# Mutating a nanobody against a VapC family toxin

The target is a type II toxin-antitoxin system VapC family toxin from Alteromonadales: MADIINLTNYHPEHSDRILVDTNVWFWFTYASANEIHTDDKPSRYQIEKYPEFIGKVLDVGANLYHSPLNLAELAHLVERTEYKIYSSEHDVSRKAFRNIGECRERVVREVNKAWKSINDVSECIAHDLSPKSTELGLKLFSESTLDIYDSLYVTIAKEYKTNLILTDDTDFQSVDELSVLTARNH

The starting nanobody, numbered sequentially like the target, is: DVQLVESGGGLVQAGGSLRLSCAASGFFDDIALAYWGRQAPGKGREWVSGILLQLAFKAYASSVKGRFTISRDNAKNTLYLQMNNLKPEDTALYYCVKLVKKKKDGGEPTKTEKYWGQGTQVTVSS

This is the structural model for those sequences.
């Protein structure tokens, strides 16, 4: 089980190395800049507490990290959210949505803006997936409740020796030898 | 070369308002993030409000949300903080910060650099 730390009780230190979950990046970037009138609308605390904490981290000069794996998940979240918004007023399949030129251009634009913002405030984990790290990721997947993307992400991050994971996802709490920073009270 | 200059501080009665300004030549050039911090006497620094310039995104500390508004004017190279319904607890030296990502050719990761000004004093009397 992970050590759980509530954001309101944590003061970032300059030496902190904080890995940020894709959902937190999504709230910090896309979801904070766009109106979401669907069931994907983030909770008030999600778009308030995580950006506030990221601001504190940057103020003390601590390091925020992302991974190329974040891009794959981020793009999926943006497309799904845009699809739900569009399909609330149009009868269209997910596949057909990807072929609507104006919608596609918007999804691409929003993903690029979000990804640039992530790169502006954080460093990339420069670590390749190897047969060995993939095997460790699969082991973590079997021992936790993480999905396979997050299992690979955490495996790479542990090899890069980050101090803390910033996430609202309780599945990260199932990971041994991990410190979890969360705004979730319950 | 970047010198941030804050202004607009002063003495104000509780419940009053002030607008802080932070200006520099080329303030928003190559900028990733701009924010306001504050420091009360004998206390640590407190992050107040920030703006993520690619998305016009604005964030606020819980203690000021609903009372303070961050904004910018690109033409004037100025960041603003509108402070309403001021409380004695808001008394502090207010400073602005500019974060810049330095891009490198040849594949080296970008580096984040911080620039900040001297600050402007806000004093809220009860």
């Amino acid at each position: 089980m992970a050590d759980i730390i509530n954001l309101t009780n944590y003061h970032p230190e300059h030496s902190d190395r904080i890995l940020v979950d894709t959902n937190v990046w999504f709230w910090f970037t896309y979801a904070s800049a766009n109106e979401i009138h669907t069931d994907d609308k983030p909770s008030r605390y999600q778009i308030e507490k995580y950006p506030e904490f990221i601001g504190k981290v940057l103020d003390v000069g601590a390091n925020l990290y992302h991974s190329p794996l974040n891009l794959a998940e981020l793009a999926h979240l943006v497309e799904r959210t845009e699809y739900k918004i569009y399909s609330s007023e149009h009868d269209v399949s997910r596949k057909a949505f990807r072929n609507i030129g104006e919608c596609r251009e918007r999804v691409v634009r929003e993903v690029n803006k979000a990804w640039k913002s992530i790169n502006d405030v954080s460093e990339c984990i420069a670590h390749d997936l190897s047969p060995k790290s993939t095997e460790l990721g699969l082991k973590l997947f079997s021992e936790s409740t993480l999905d396979i993307y997050d299992s690979l992400y955490v495996t790479i991050a542990k090899e890069y020796k980050t101090n803390l994971i910033l996430t609202d996802d309780t599945d990260f709490q199932s990971v041994d030898e991990l410190s979890v920073l969360t705004a979730r009270n319950h | 070369d970047v010198q941030l200059v804050e202004s607009g501080g002063g003495l104000v009665q509780a419940g009053g308002s002030l607008r802080l300004s932070c200006a520099a030549s080329g303030f928003f050039d190559d900028i990733a993030l701009a924010y306001w911090g504050r420091q009360a006497p004998g206390k640590g620094r407190e992050w107040v409000s920030g703006i993520l310039l690619q998305l016009a995104f604005k964030a606020y500390a819980s203690s000021v949300k609903g009372r303070f508004t961050i904004s910018r004017d690109n033409a004037k190279n100025t960041l603003y903080l509108q402070m309403n319904n001021l409380k004695p607890e808001d008394t502090a030296l207010y400073y602005c910060v500019k974060l810049v990502k330095k891009k490198k050719d040849g594949g080296e990761p970008t580096k984040t650099e911080k620039y900040w000004g001297q600050g402007t004093q806000v004093t809220v009397s009860s």

All structures and binding effects described here are computed, and none has been measured.

1. L99V shortens the nanobody's Leu99, a CDR3 residue resting against target Leu58. The variant is less likely to bind, by the model, and the starting design remains the parent sequence. No reliable pose emerges, so the contacts cannot explain the result, although valine may be too short to reach Leu58.

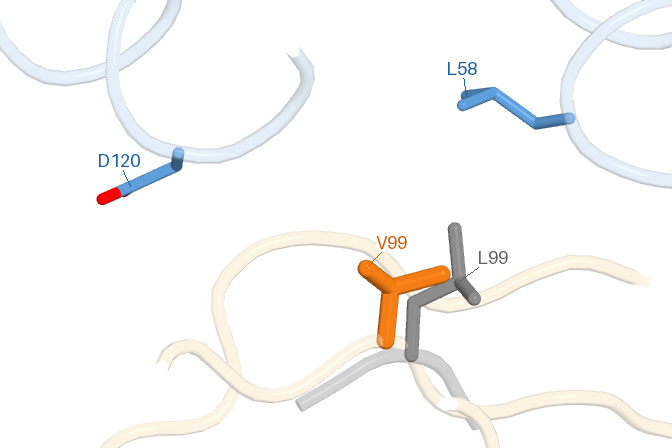
L99V near target Leu58 and Asp120, with the old side chain in gray, the new one in orange and target residues in blue. Only one of the repeated predictions is pictured each time, with dashes for its possible hydrogen bonds; the text follows the consensus of the predictions, so the two can differ.

2. Q54S replaces Gln54 in CDR2, which lies against target Lys116. Predicted stability is essentially unchanged, and the mutation is set aside. Serine hydrogen-bonds to target Ser117 instead, while nanobody Phe57 loses touch with target Phe28. The gains and losses may roughly cancel.

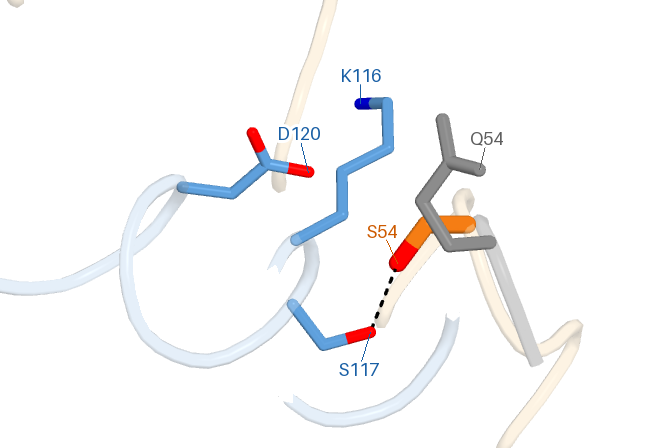
Q54S beside target Lys116, Ser117 and Asp120.

3. F57P removes a CDR2 aromatic ring that contacts target Phe28, Ser32 and Pro51. By the model, the variant is about as likely to bind as the parent sequence, which stays. Proline touches only Ser32, suggesting that the ring's wider contacts bring little net benefit.

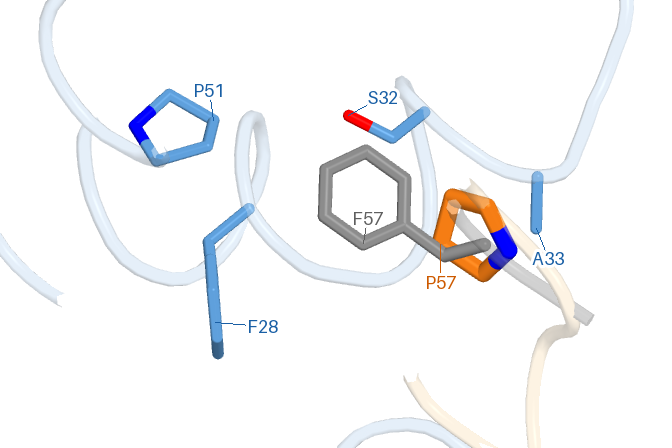
F57P with target Phe28, Ser32, Ala33 and Pro51.

4. K114H alters CDR3's Lys114, which forms a salt bridge with target Asp59 and a hydrogen bond to its backbone. The mutation is predicted neither to stabilize nor to destabilize the complex, and is not kept. Histidine bonds to the backbone of target Leu58, and nanobody Phe57 again leaves target Phe28. The salt bridge seems dispensable, perhaps because the nanobody's Arg45 also pairs with Asp59.

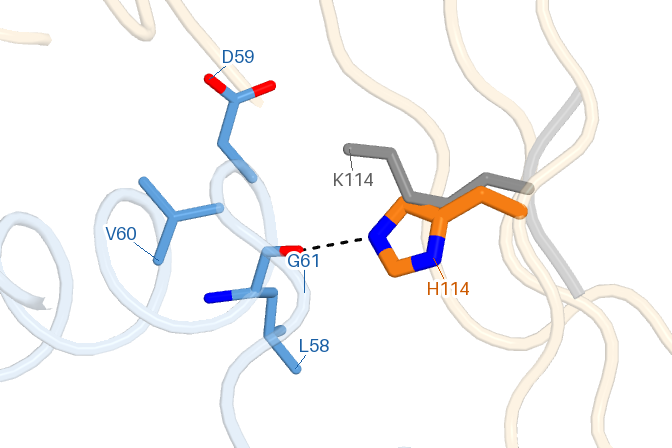
K114H alongside target Leu58, Asp59, Val60 and Gly61.

5. Y35Q and K101D are made together. Tyr35 in CDR1 hydrogen-bonds to target Asp59, while Lys101 in CDR3 touches target Asp120, bonds to the backbone of Asn119 and Ser122, and pairs with Glu123. The modelled likelihood of binding hardly moves, and neither mutation is retained. Gln35 bonds to the backbone of target Gly55, and Asp101 forms a salt bridge with target Lys116 but sits near the like charge of Asp120. Other contacts shift too: nanobody Leu99 reaches target Val121, and Arg45 loses its salt bridge. These trades may offset one another.

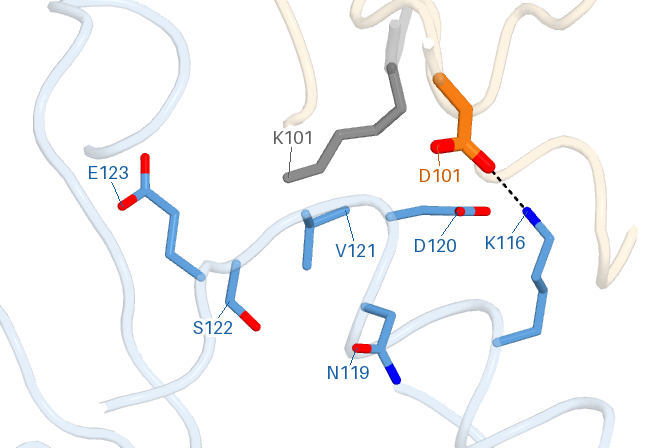
K101D, one of the pair, with target Lys116 and the stretch from Asn119 to Glu123.

6. T110H changes Thr110, a CDR3 residue that only grazes target Glu123. Predicted stability stays level, so the parent sequence stands. Histidine makes equally little contact, as expected at the rim of an interface, and nanobody Phe57 once more slips off target Phe28.

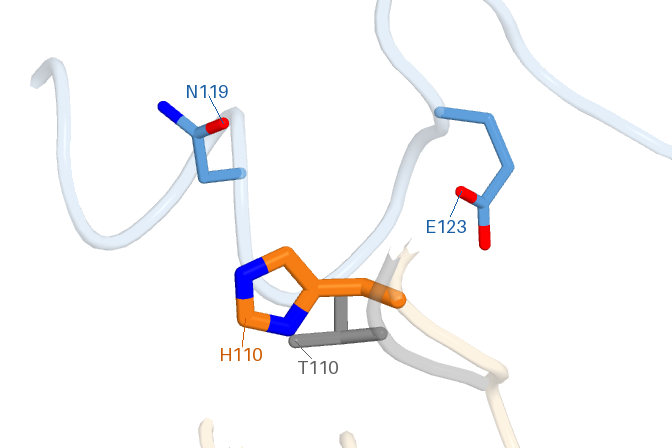
T110H near target Asn119 and Glu123.

7. F57S puts a small polar residue in place of the ring lying on target Phe28, Ser32 and Pro51. This variant is far more likely to bind, by the model, and becomes the parent sequence. Serine sits against target Ser32 and Ala33. A small side chain probably lets CDR2 settle more comfortably against this helix. Proline also removes bulk, but its constrained backbone may cancel that advantage.

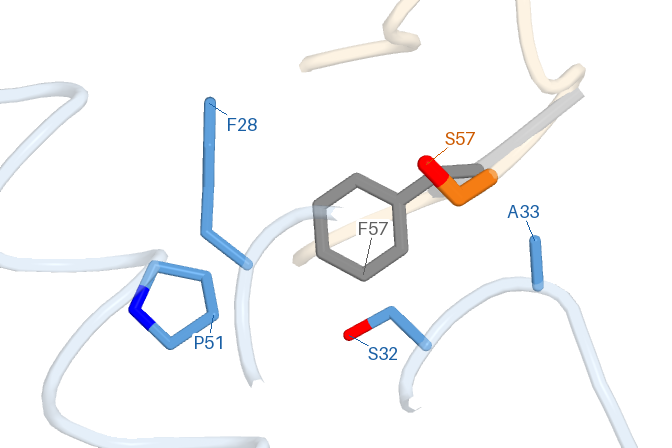
F57S with target Phe28, Ser32, Ala33 and Pro51.

8. L33Y enlarges Leu33 in CDR1, which scarcely reaches target Leu58. The mutation is predicted to stabilize the complex and is carried forward. Tyrosine packs against target Phe28 and Leu58, apparently covering a hydrophobic patch that leucine leaves open. Elsewhere, nanobody Lys101 gains a hydrogen bond to the backbone of target Ser122, and nanobody Tyr95 loses one to target Asp59.

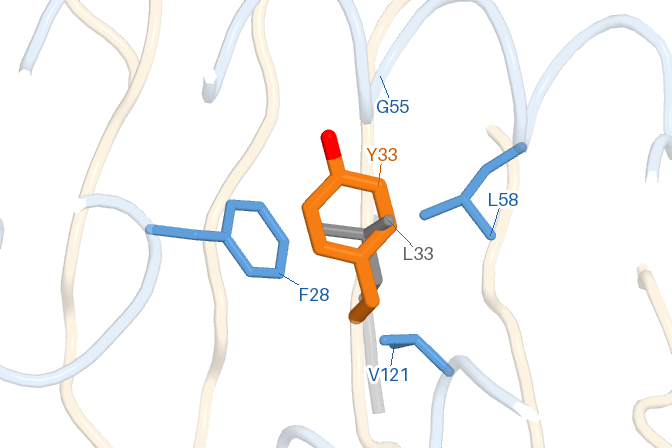
L33Y among target Phe28, Gly55, Leu58 and Val121.

9. S57A removes the hydroxyl from Ser57, which touches target Ser32 and Ala33. The model finds binding about equally likely, and serine stays. Alanine keeps only the Ser32 contact. Small size therefore seems to matter more than the hydroxyl in this background.

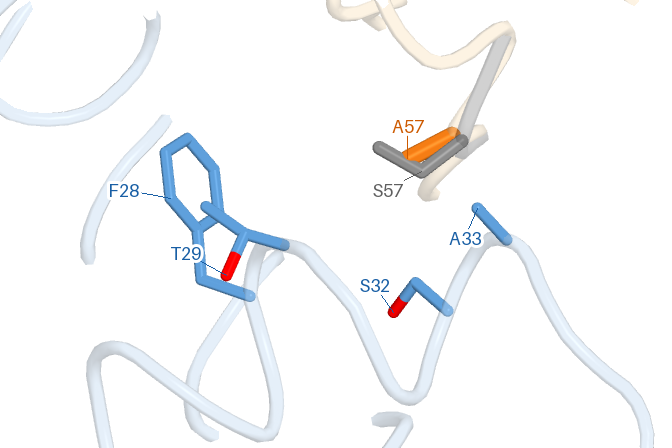
S57A beside target Phe28, Thr29, Ser32 and Ala33.

10. Y33H swaps the ring resting on target Phe28 and Leu58 for an imidazole. The change is predicted to destabilize the complex, so tyrosine is retained. Histidine loses Phe28 and only brushes target Leu58 and Val121. Being shorter than tyrosine and quite polar, it probably covers this nonpolar surface poorly.

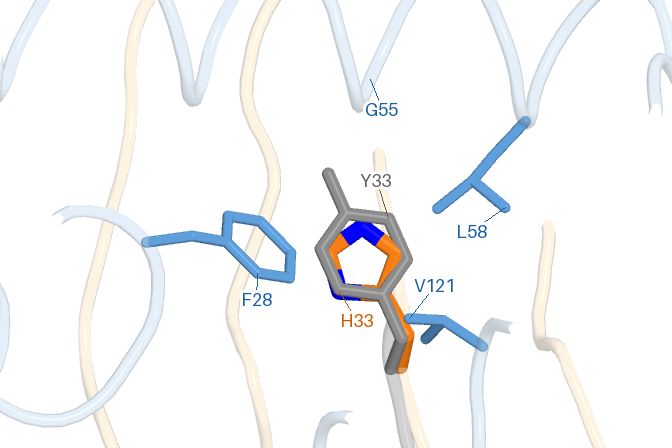
Y33H among target Phe28, Gly55, Leu58 and Val121.

11. A32G and L55T trim two side chains: Ala32 in CDR1, which touches target Asp120, and Leu55 in CDR2, which contacts target Thr29, Ala33 and Lys113. Together they make the nanobody more likely to bind, by the model, and both enter the parent sequence. The Gly32 backbone hydrogen-bonds to Asp120, while Thr55 keeps only Lys113. Nanobody Ser57 trades its Ala33 contact for a bond to the Thr29 backbone, and Lys101 exchanges its bond to target Ser122 for a backbone-to-backbone bond with Asp120. Less bulk may allow a closer approach, though neither mutation can be credited alone.

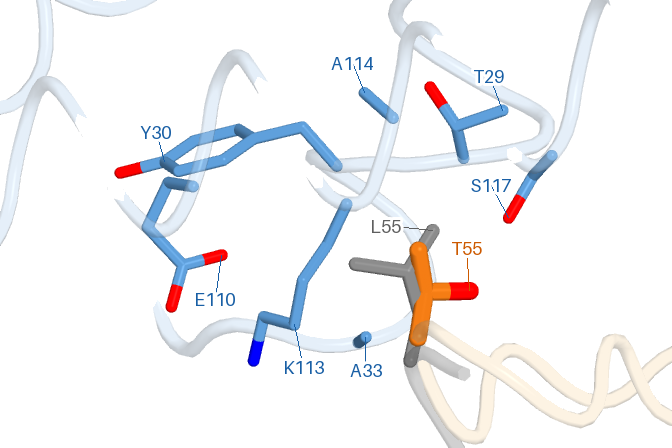
L55T, one of the pair, with nearby target residues including Thr29, Ala33 and Lys113.

12. S57I is combined with V100T. Ser57 now bonds to the backbone of target Phe28 and Thr29, and Val100 in CDR3 rests on target Asp120. The pair is predicted to destabilize the complex greatly and is discarded. Isoleucine touches target Thr29, Ser32 and Ala33 but lacks serine's hydrogen bonds, and Thr100 has no lasting contact. Nanobody Tyr33 and Leu52 also lose target Phe28 and Thr29, respectively. Crowding at position 57 is plausible, but V100T may share the responsibility.

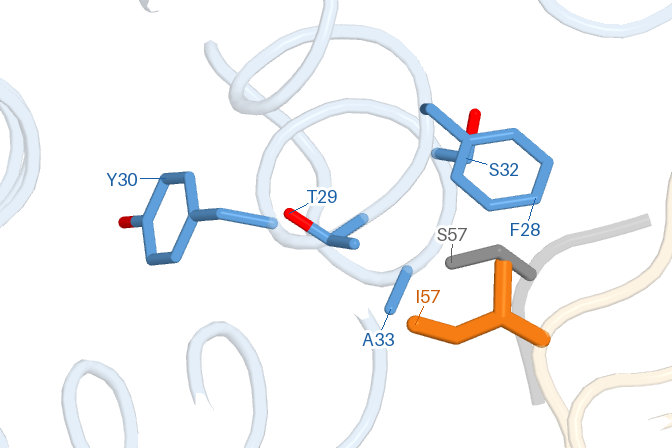
S57I, one of the pair, beside target Phe28, Thr29, Tyr30, Ser32 and Ala33.

13. S57W places the largest side chain where serine bonds to the backbone of target Phe28 and Thr29. By the model, binding becomes far less likely, and the parent sequence is unchanged. Tryptophan contacts target Phe28, Ser32, Ala33 and Pro51 and hydrogen-bonds to Ser32. However, nanobody Tyr33 loses Phe28 and nanobody Ala59 loses Pro51. The ring seems to gain its contacts by displacing its neighbours, so touching more of the target need not mean a better fit.

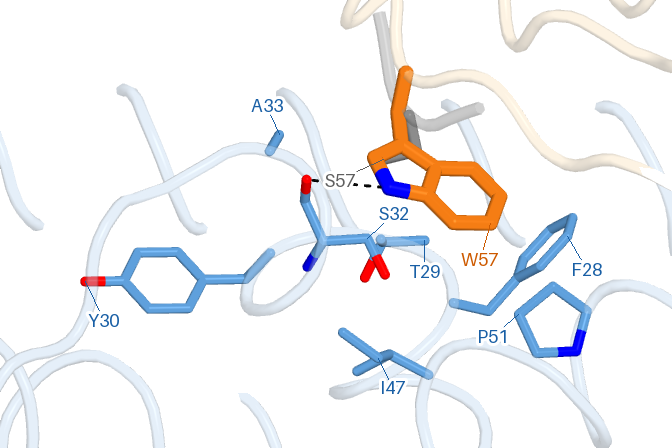
S57W with surrounding target residues including Phe28, Ser32, Ala33 and Pro51.

14. K101Y replaces Lys101, which lies along target Asp120, Val121 and Ser122 and shares a backbone hydrogen bond with Asp120. The complex is predicted to be about as stable as before, and lysine stays. Tyrosine preserves the backbone bond, lies along target Val121 to Glu123 and hydrogen-bonds to Glu123, while nanobody Gln54 gains contacts with target Ser117 and Asp120. A positive charge appears unnecessary here.

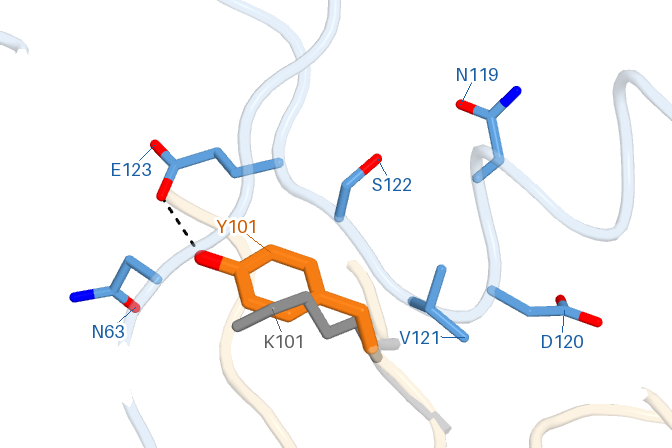
K101Y with target Asn63 and the stretch from Asn119 to Glu123.

15. L99V and V100I alter adjacent CDR3 residues that touch target Leu58 and Asp120, respectively. The variant is no more or less likely to bind, by the model, and is not adopted. Val99 makes no steady contact, and Ile100 only skims Asp120. L99V alone is unfavorable in the starting design, so either V100I compensates or the intervening mutations, perhaps Tyr33 on Leu58, make Leu99 less important.

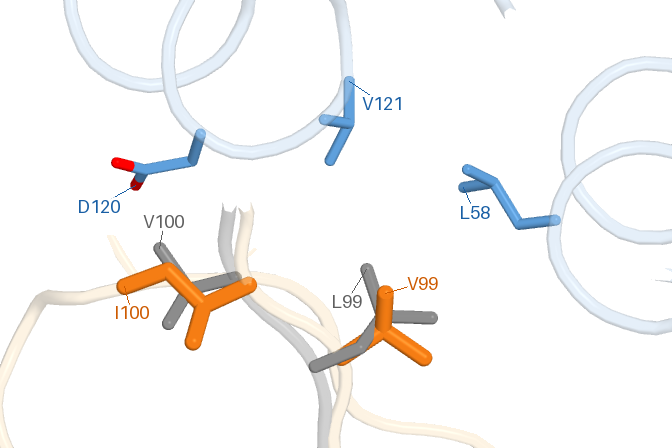
L99V and V100I near target Leu58, Asp120 and Val121.

The best design carries A32G, L33Y, L55T and F57S. It has a confidently predicted interface and, by the model, is far more likely to bind than the starting nanobody. Its sequence is: DVQLVESGGGLVQAGGSLRLSCAASGFFDDIGYAYWGRQAPGKGREWVSGILLQTASKAYASSVKGRFTISRDNAKNTLYLQMNNLKPEDTALYYCVKLVKKKKDGGEPTKTEKYWGQGTQVTVSS

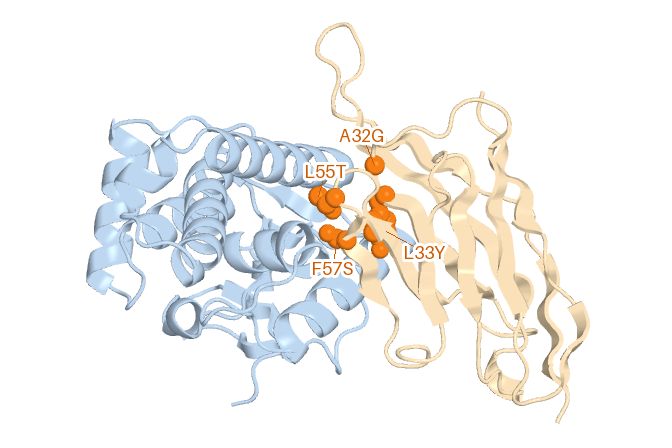
The final complex, with the target in pale blue, the nanobody in pale orange and the mutated side chains as orange spheres.

Against this target, the predictions most clearly favor a small residue, serine or alanine, at nanobody position 57, facing target Phe28 to Ser32. They also favor tyrosine over leucine or histidine at position 33, where it covers target Phe28, Leu58 and Val121. Gly32 and Thr55 are favored as a pair, and the backbones of nanobody residues 32 and 101 both bond to target Asp120.

The rest of the modelled interface rests on nanobody Tyr35, Arg45 and Lys114 around target Asp59, Trp47 along the same helix, and Lys65 paired with target Glu48. The roles of Arg45, Trp47 and Lys65 are untested by mutation, while positions 54, 101, 110 and 114 tolerate the substitutions tried. The predictions argue against bulk at position 57, and they leave leucine as the safer choice at position 99.